# Antibody Fv substitutions against an anti-sigma factor antagonist

A binder at this site has to cover a largely helical surface where nonpolar side chains lie among acidic and basic ones. Burying the first kind is generally favorable, while burying the second costs solvation that new partners must repay. The target is an anti-sigma factor antagonist from Alphaproteobacteria, possibly a single domain of the protein.

Target sequence: MQIGESNHGTILIVTVAGRLDSTTSPEFEKHILGRIEAGQTDILVDFAALDFISSAGLRVMLMAAKRVKAAKGRMALCGLNDNIAKVFEISGFLSIFTVYPDQQAALAATA

Starting Fv: VH: EVKLLESGPGLVAPSESLSITCTISGFSLTKYGVSWIRQPPGKGLEWLGVISKNGSTDFNSLFKSRLSITRDNSKSQVFLEMDSLQTDDTAMYYCAKVGDVAPFGYWGQGTSVTVSS VL: EIVMTQSPKFMSTSIGDRVNITCKATQNDEAYLTWYQQKPGQSPQALIFLISTRATGVPARFTGSGSGTDFTLTINNVKSEDLADYFCLQLNEYRFTFGSGTKLEIK

Computed backbone of the complex, before any changes:
Amino acid sequence: MQIGESNHGTILIVTVAGRLDSTTSPEFEKHILGRIEAGQTDILVDFAALDFISSAGLRVMLMAAKRVKAAKGRMALCGLNDNIAKVFEISGFLSIFTVYPDQQAALAATA
Amino acid sequence: EVKLLESGPGLVAPSESLSITCTISGFSLTKYGVSWIRQPPGKGLEWLGVISKNGSTDFNSLFKSRLSITRDNSKSQVFLEMDSLQTDDTAMYYCAKVGDVAPFGYWGQGTSVTVSS
Amino acid sequence: EIVMTQSPKFMSTSIGDRVNITCKATQNDEAYLTWYQQKPGQSPQALIFLISTRATGVPARFTGSGSGTDFTLTINNVKSEDLADYFCLQLNEYRFTFGSGTKLEIK
Repeated sequence: MQIGESNHGTILIVTVAGRLDSTTSPEFEKHILGRIEAGQTDILVDFAALDFISSAGLRVMLMAAKRVKAAKGRMALCGLNDNIAKVFEISGFLSIFTVYPDQQAALAATA
Repeated sequence: EVKLLESGPGLVAPSESLSITCTISGFSLTKYGVSWIRQPPGKGLEWLGVISKNGSTDFNSLFKSRLSITRDNSKSQVFLEMDSLQTDDTAMYYCAKVGDVAPFGYWGQGTSVTVSS
Repeated sequence: EIVMTQSPKFMSTSIGDRVNITCKATQNDEAYLTWYQQKPGQSPQALIFLISTRATGVPARFTGSGSGTDFTLTINNVKSEDLADYFCLQLNEYRFTFGSGTKLEIK
């Protein structure tokens, strides 16, 4: 699992590649919650290279979303492949997040 | 005020088919899926299958050849069909909302189905 | 296919005791794991979801833990109203698998 970052204005773009499972989710949790605690509250998570997400990964996403909301920010997703999108649907998480096809669509909507 | 209500035949003869209707309120079938679960008397829960918000279905492999799940979004109804019933298909049949914050966060009260010769 | 095995199958306990119920999966695939409580004559209700998060209104004496293939529901300070059947539920991709179930009786 690889985590990348970039910025677009005030938006922190976090890219995640590989798998979010019980062995990789602690690293992602530390990264994303650390950024939120440091004051980054406008976040786009790009899952275009994500192959798998487990309940451990979904728990991190829920926790991050709650903290961003408490900080009056927003968190959006992009790049969900069909399998990942279905996992978010049946867990109920697809209705929690604003989801865009890709980074360009997400950044254009937030301009 | 999410509600689900199962309605079924009560009694079915062996080798015949079962049809159960789940009528929902308080959520849209275009936003949330519905799952079917059964519980034989005095036994545990068995997941049967699910219809996702986009209409695609997935089934427990043990039942897949005998099951069909369909829906009518305009009537807020989901339908379970099961073929070739045997006496060990006797159970309480539940429908449940898929994926609020927990899978199956809201369940119907169940409908009892007895398969008797 | 994934099988979820719960243990013990039956347990008799006293008010105030601590109870552990385990759920084991046959594969080390990550799962969306939920615990359900089913009181006599009722439909199941969600107790713990995402392994360790309590559902709304669930007392703090219920805790969930585990990872990989091994998961535990702990009930601290058992009360008479905890008389129920308990089930784990795993989501793997688009398939749900219930555990075999644990019947908890109160002496």

No assay stands behind what follows: the structures are predicted, and each outcome is a computed judgment of the modelled interface. Binder residues are marked HC (heavy chain) or LC (light chain) and numbered sequentially along each chain, rather than by an antibody scheme. Unmarked residues belong to the target. Each mutant is compared with the parent, the best design up to that point.

## HC S52K and LC A31G

HC S52, in CDR-H2, only grazes K86 and E89, while LC A31, in CDR-L1, forms a backbone hydrogen bond to S55. With lysine and glycine in their places, the mutant is expected to be a weaker binder. The model cannot place it reliably on the target. Lysine may be repelled by K86 and glycine may loosen the loop, but the two effects cannot be separated.

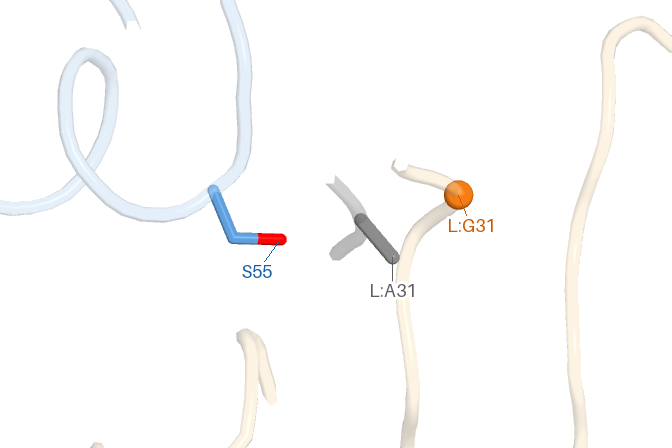
LC A31G beside target S55, with the old side chain in gray, the new one in orange and target residues in blue, as in all close-ups. In every panel, a dashed line is a polar contact in that particular model; the text counts only contacts that most of the models share.

## HC Y32I and HC S52R

This mutant puts isoleucine at HC Y32, a CDR-H1 residue at the fringe of S95, and arginine at HC S52, near K86 and E89. It underperforms in silico and yields no dependable complex. A positive charge near K86 is again a possible cause, although the loss of the aromatic ring could also be responsible.

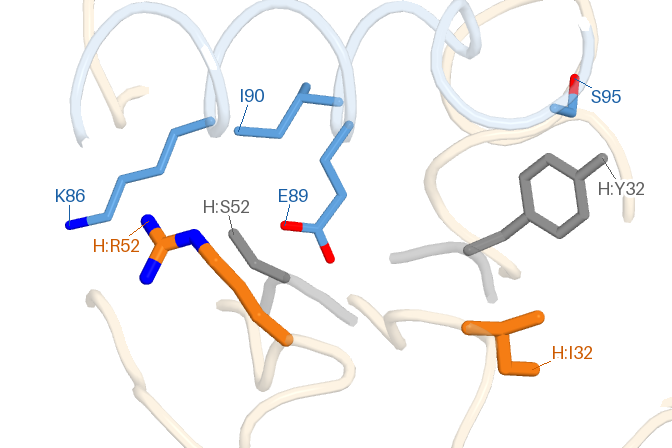
HC S52R and HC Y32I, with target K86, E89, I90 and S95.

## HC S52W

Tryptophan alone now replaces HC S52, with its marginal contact to K86 and E89. By the model, this mutant is more likely to bind, and it becomes the parent. The indole lies against K86, E89 and I90. A broad, neutral ring can cover isoleucine and the aliphatic stems of both charged residues, which probably explains the gain. It also suggests that bulk was not the difficulty with lysine or arginine here.

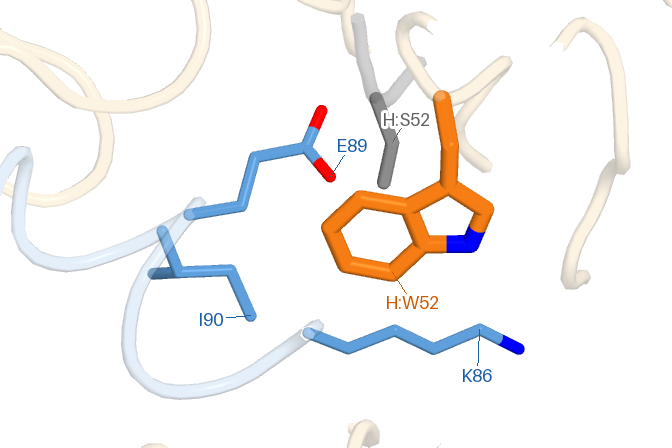
HC S52W, with target K86, E89 and I90.

## HC G99R

HC G99, in CDR-H3, skims E89, I90 and G92. The arginine mutant is expected to be a much weaker binder, and no credible binding mode emerges. Although E89 offers an opposite charge, the loop may run too close to the target to admit a long side chain.

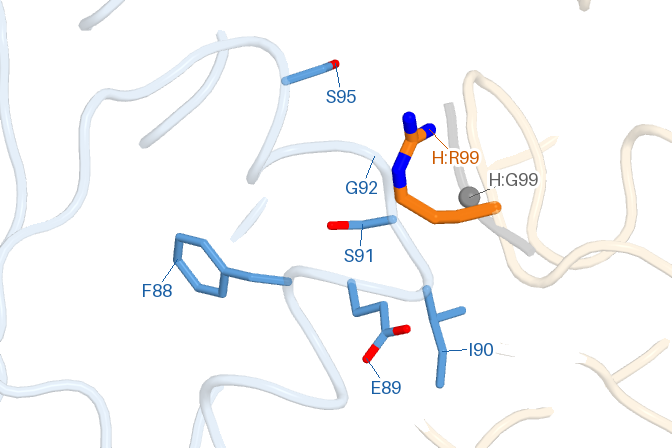
HC G99R, with target F88, E89, I90, S91, G92 and S95.

## LC L50K

LC L50, in CDR-L2, rests against S55, L58 and R59, and its backbone hydrogen-bonds to R59. Lysine here makes binding far less likely, by the model, which finds no convincing placement. The substitution would bring a positive charge next to R59 and into a partly nonpolar patch, and both are plausibly costly.

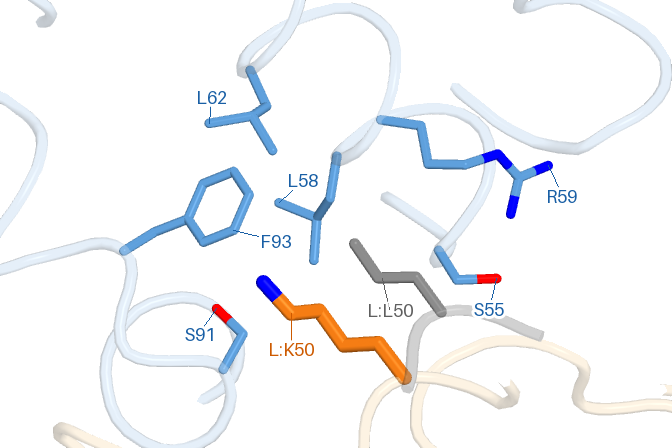
LC L50K, with target S55, L58, R59, L62, S91 and F93.

## HC G99D

Aspartate takes the place of HC G99, at the edge of E89, I90 and G92. The mutant underperforms badly in silico, with no trustworthy structure for the complex. Since both charges fare poorly, the sign of the charge is unlikely to be the explanation. The position may need glycine's small size or backbone freedom, though no neutral replacement is tested.

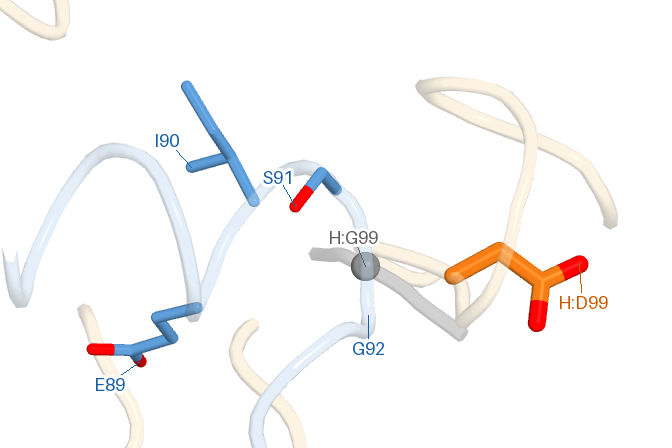
HC G99D, with target E89, I90, S91 and G92.

## LC Y94F

LC Y94, in CDR-L3, contacts N83, K86 and V87 and hydrogen-bonds to the backbone of N83. Removing its hydroxyl leaves predicted binding about the same, and the parent is kept. Phenylalanine loses the hydrogen bond but retains all three neighbors and adds I90, while HC V98 gains contact with E89. The hydroxyl appears dispensable, or else the added packing offsets its loss.

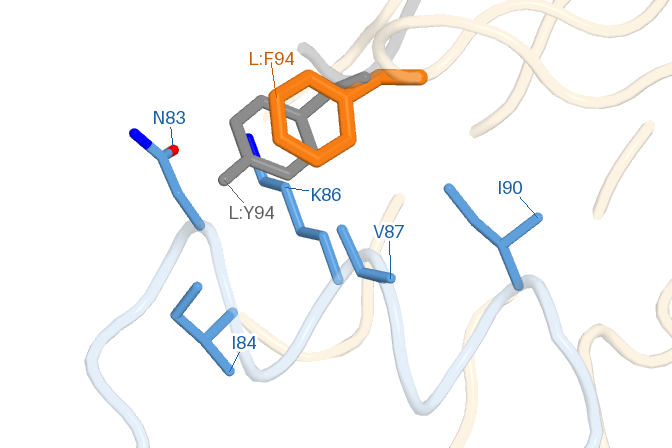
LC Y94F, with target N83, I84, K86, V87 and I90.

## HC D100R and LC Y94N

HC D100, in CDR-H3, lightly brushes E89, S91, G92, F93 and S95, and LC Y94 lies along N83, K86 and V87. Changing them to arginine and asparagine gives what is expected to be a far weaker binder. Its position on the target is uncertain. One substitution reverses a charge and the other removes a packing ring, and this mutant cannot apportion the loss between them.

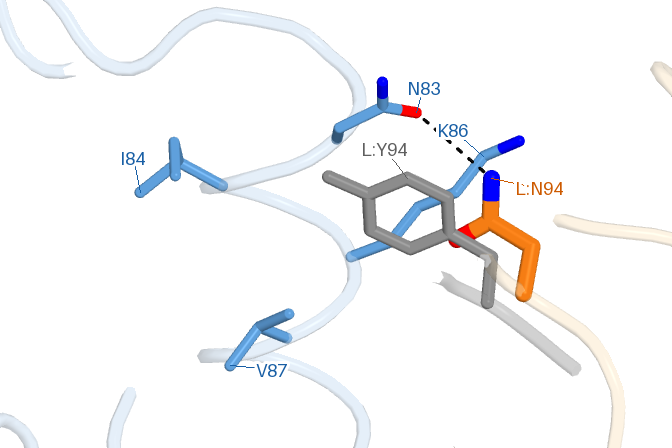
LC Y94N, with target N83, I84, K86 and V87.

## HC P103W and LC A31H

Tryptophan replaces HC P103, a CDR-H3 residue touching I90, and histidine replaces LC A31, whose backbone bonds to S55. The pair underperforms in silico. HC W103 still meets I90, LC H31 contacts F52 without the bond to S55, and HC G99 gains a main-chain hydrogen bond with G92. The lost S55 bond or the removal of proline's rigidity could account for the decline, but neither substitution is tested alone.

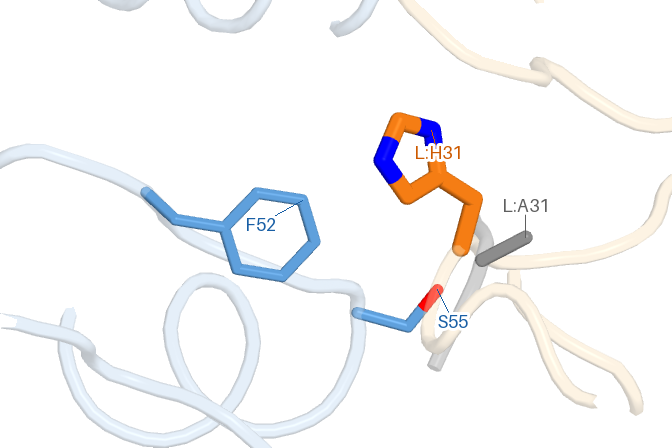
LC A31H, with target F52 and S55.

## LC T53N

LC T53, in CDR-L2, has only a glancing contact with R59. The asparagine mutant performs on a par with the parent in silico and is not retained. The new side chain just reaches L62 and K66. Elsewhere, HC V98 meets E89 and LC Y32 hydrogen-bonds to the backbone of S91, without net benefit. This position seems peripheral.

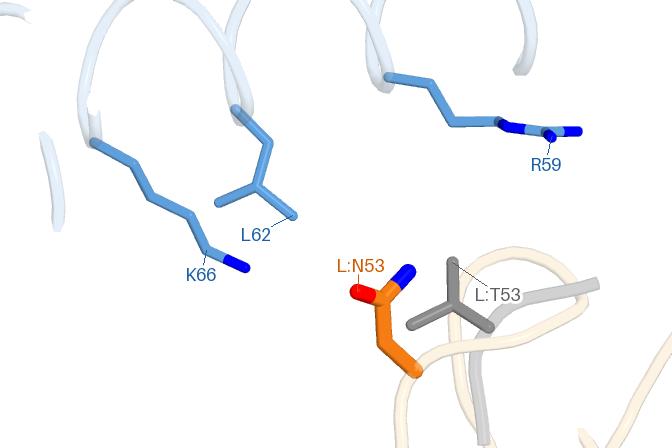
LC T53N, with target R59, L62 and K66.

## LC L50M

Methionine replaces LC L50, which adjoins S55, L58 and R59. By the model, the mutant is about as likely to bind as the parent, which stays. Methionine preserves the contacts with L58 and R59, including the backbone hydrogen bond, and trades S55 for F93. Set beside the lysine result, this suggests that the patch tolerates a change of shape if the side chain remains nonpolar.

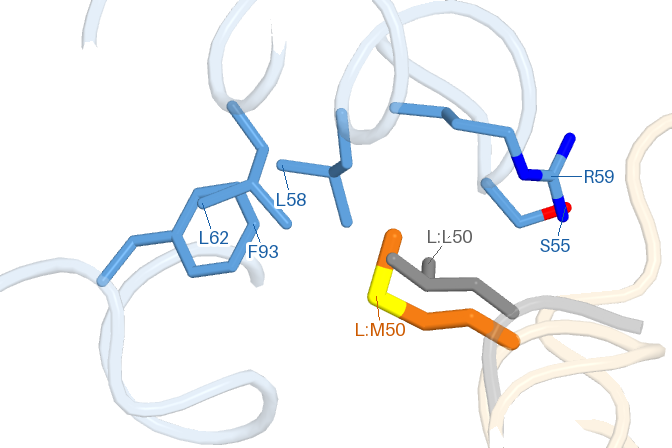
LC L50M, with target S55, L58, R59, L62 and F93.

## HC K53S and HC V101L

HC K53, in CDR-H2, lies against E89 and bonds to it through the backbone, while HC V101, in CDR-H3, scarcely reaches S91. With serine and leucine, the mutant is expected to be a stronger binder, and both substitutions are carried forward.

HC S53 keeps the backbone bond and adds a side-chain hydrogen bond to E89. HC L101 contacts F93 and forms a main-chain hydrogen bond with S91, and HC V98 picks up E89. A short donor suits the carboxylate and a longer aliphatic chain suits the aromatic ring, so either substitution, or both, may supply the gain.

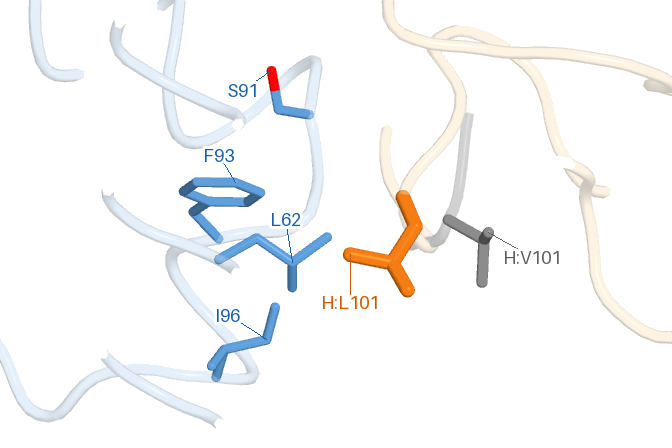
HC V101L, with target L62, S91, F93 and I96.

## HC D100R

In the new parent, HC D100 makes only faint contact with S91 and G92. Arginine at this position alone underperforms by a wide margin in silico. It stays at the periphery, near G92 and S95, but the main-chain bond from HC G99 to I90 and the contact of HC L101 with F93 disappear. A new hydrogen bond between HC N54 and D82 does not compensate.

Aspartate may therefore help hold CDR-H3 in shape. This substitution could also explain the earlier double mutant, leaving the effect of LC Y94N unknown.

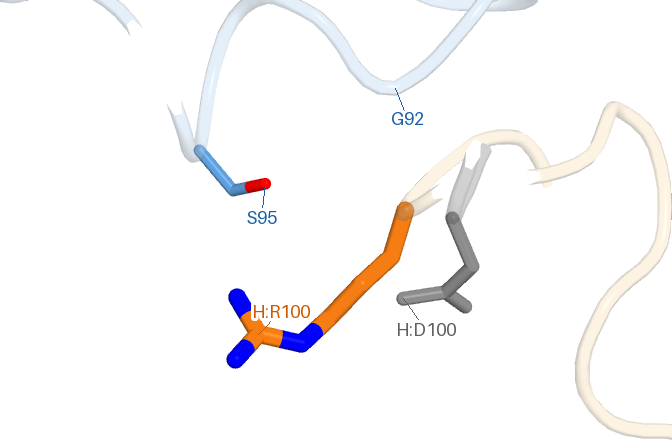
HC D100R, with target G92 and S95.

## LC F96L

LC F96, in CDR-L3, sits against I90. The leucine mutant outperforms the parent in silico and replaces it. Leucine still contacts I90, and HC F104 now does too, so the smaller side chain may let the two chains close around that residue. However, the main-chain bonds from HC G99 to I90 and HC L101 to S91 are lost, as is the contact of LC I51 with S55. The contacts thus explain the gain only in part.

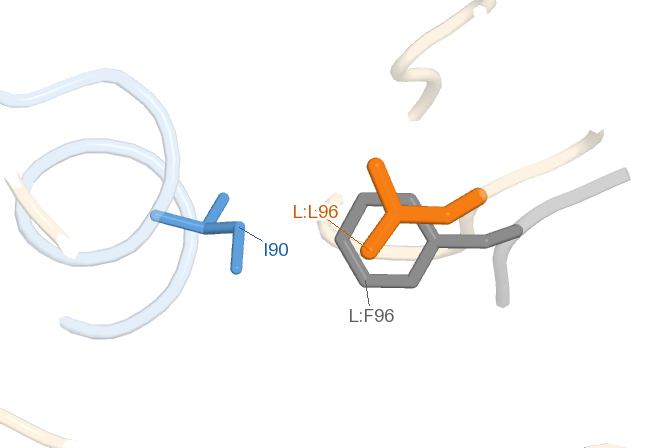
LC F96L, with target I90.

## HC G33Y

HC G33, in CDR-H1, engages E89 through a backbone hydrogen bond. Tyrosine here makes the mutant more likely to bind, by the model, and is retained. It preserves that bond, lays its ring against E89 and I90, and hydrogen-bonds to the backbone of I90. HC L101 gains L62, whereas HC V98 loses E89 and I90 and HC F104 loses I90. Tyrosine seems to take over their packing while adding a polar anchor.

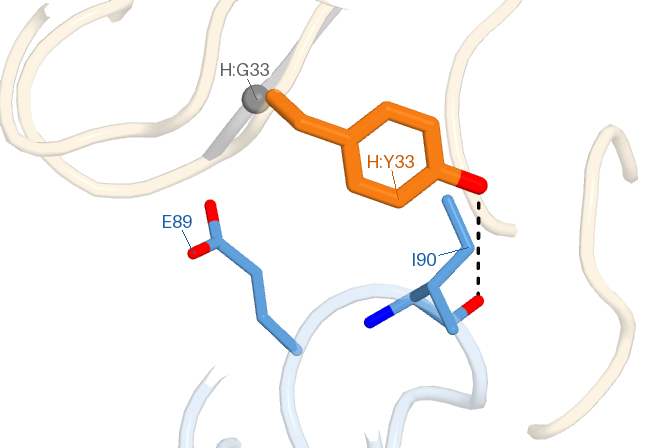
HC G33Y, with target E89 and I90.

## The resulting Fv

The best design carries HC G33Y, HC S52W, HC K53S, HC V101L and LC F96L. It is expected to be a much stronger binder than the starting Fv, and its interface is modelled with confidence.

Final sequence: VH: EVKLLESGPGLVAPSESLSITCTISGFSLTKYYVSWIRQPPGKGLEWLGVIWSNGSTDFNSLFKSRLSITRDNSKSQVFLEMDSLQTDDTAMYYCAKVGDLAPFGYWGQGTSVTVSS VL: EIVMTQSPKFMSTSIGDRVNITCKATQNDEAYLTWYQQKPGQSPQALIFLISTRATGVPARFTGSGSGTDFTLTINNVKSEDLADYFCLQLNEYRLTFGSGTKLEIK

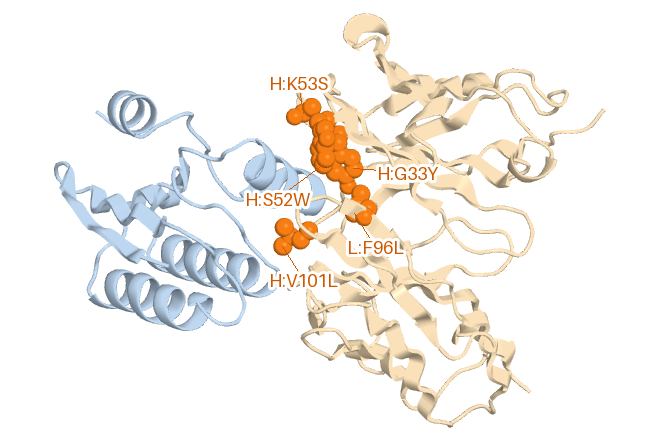
The final complex, with the target in pale blue, the binder in pale orange and side chains that differ from the start as orange spheres.

## What the predictions favor at this site

The predicted interface centers on K86, E89 and I90. The model favors aromatic residues at HC 33 and HC 52 over this stretch, with leucines at LC 91 and LC 96 also meeting I90. E89 takes hydrogen bonds from HC Y33 and HC S53. K86 forms a salt bridge with HC D58 and, together with N83, supports a ring at LC 94, where tyrosine and phenylalanine serve about equally.

The patch around F93 appears to suit nonpolar side chains: leucine or methionine at LC 50, and leucine at HC 101, which also reaches L62, G92 and I96. At the loop edge, LC E30 hydrogen-bonds to S22 and the backbone of LC A31 to S55, although neither contact is tested in isolation.

The predictions argue against lysine at LC 50, either charge in place of HC G99, and arginine in place of HC D100. Basic residues at HC 52 are also suspect, on the weaker evidence of double mutants. Overall, the model favors neutral side chains that extend packing around I90 and F93, with the glycine and aspartate of CDR-H3 left intact.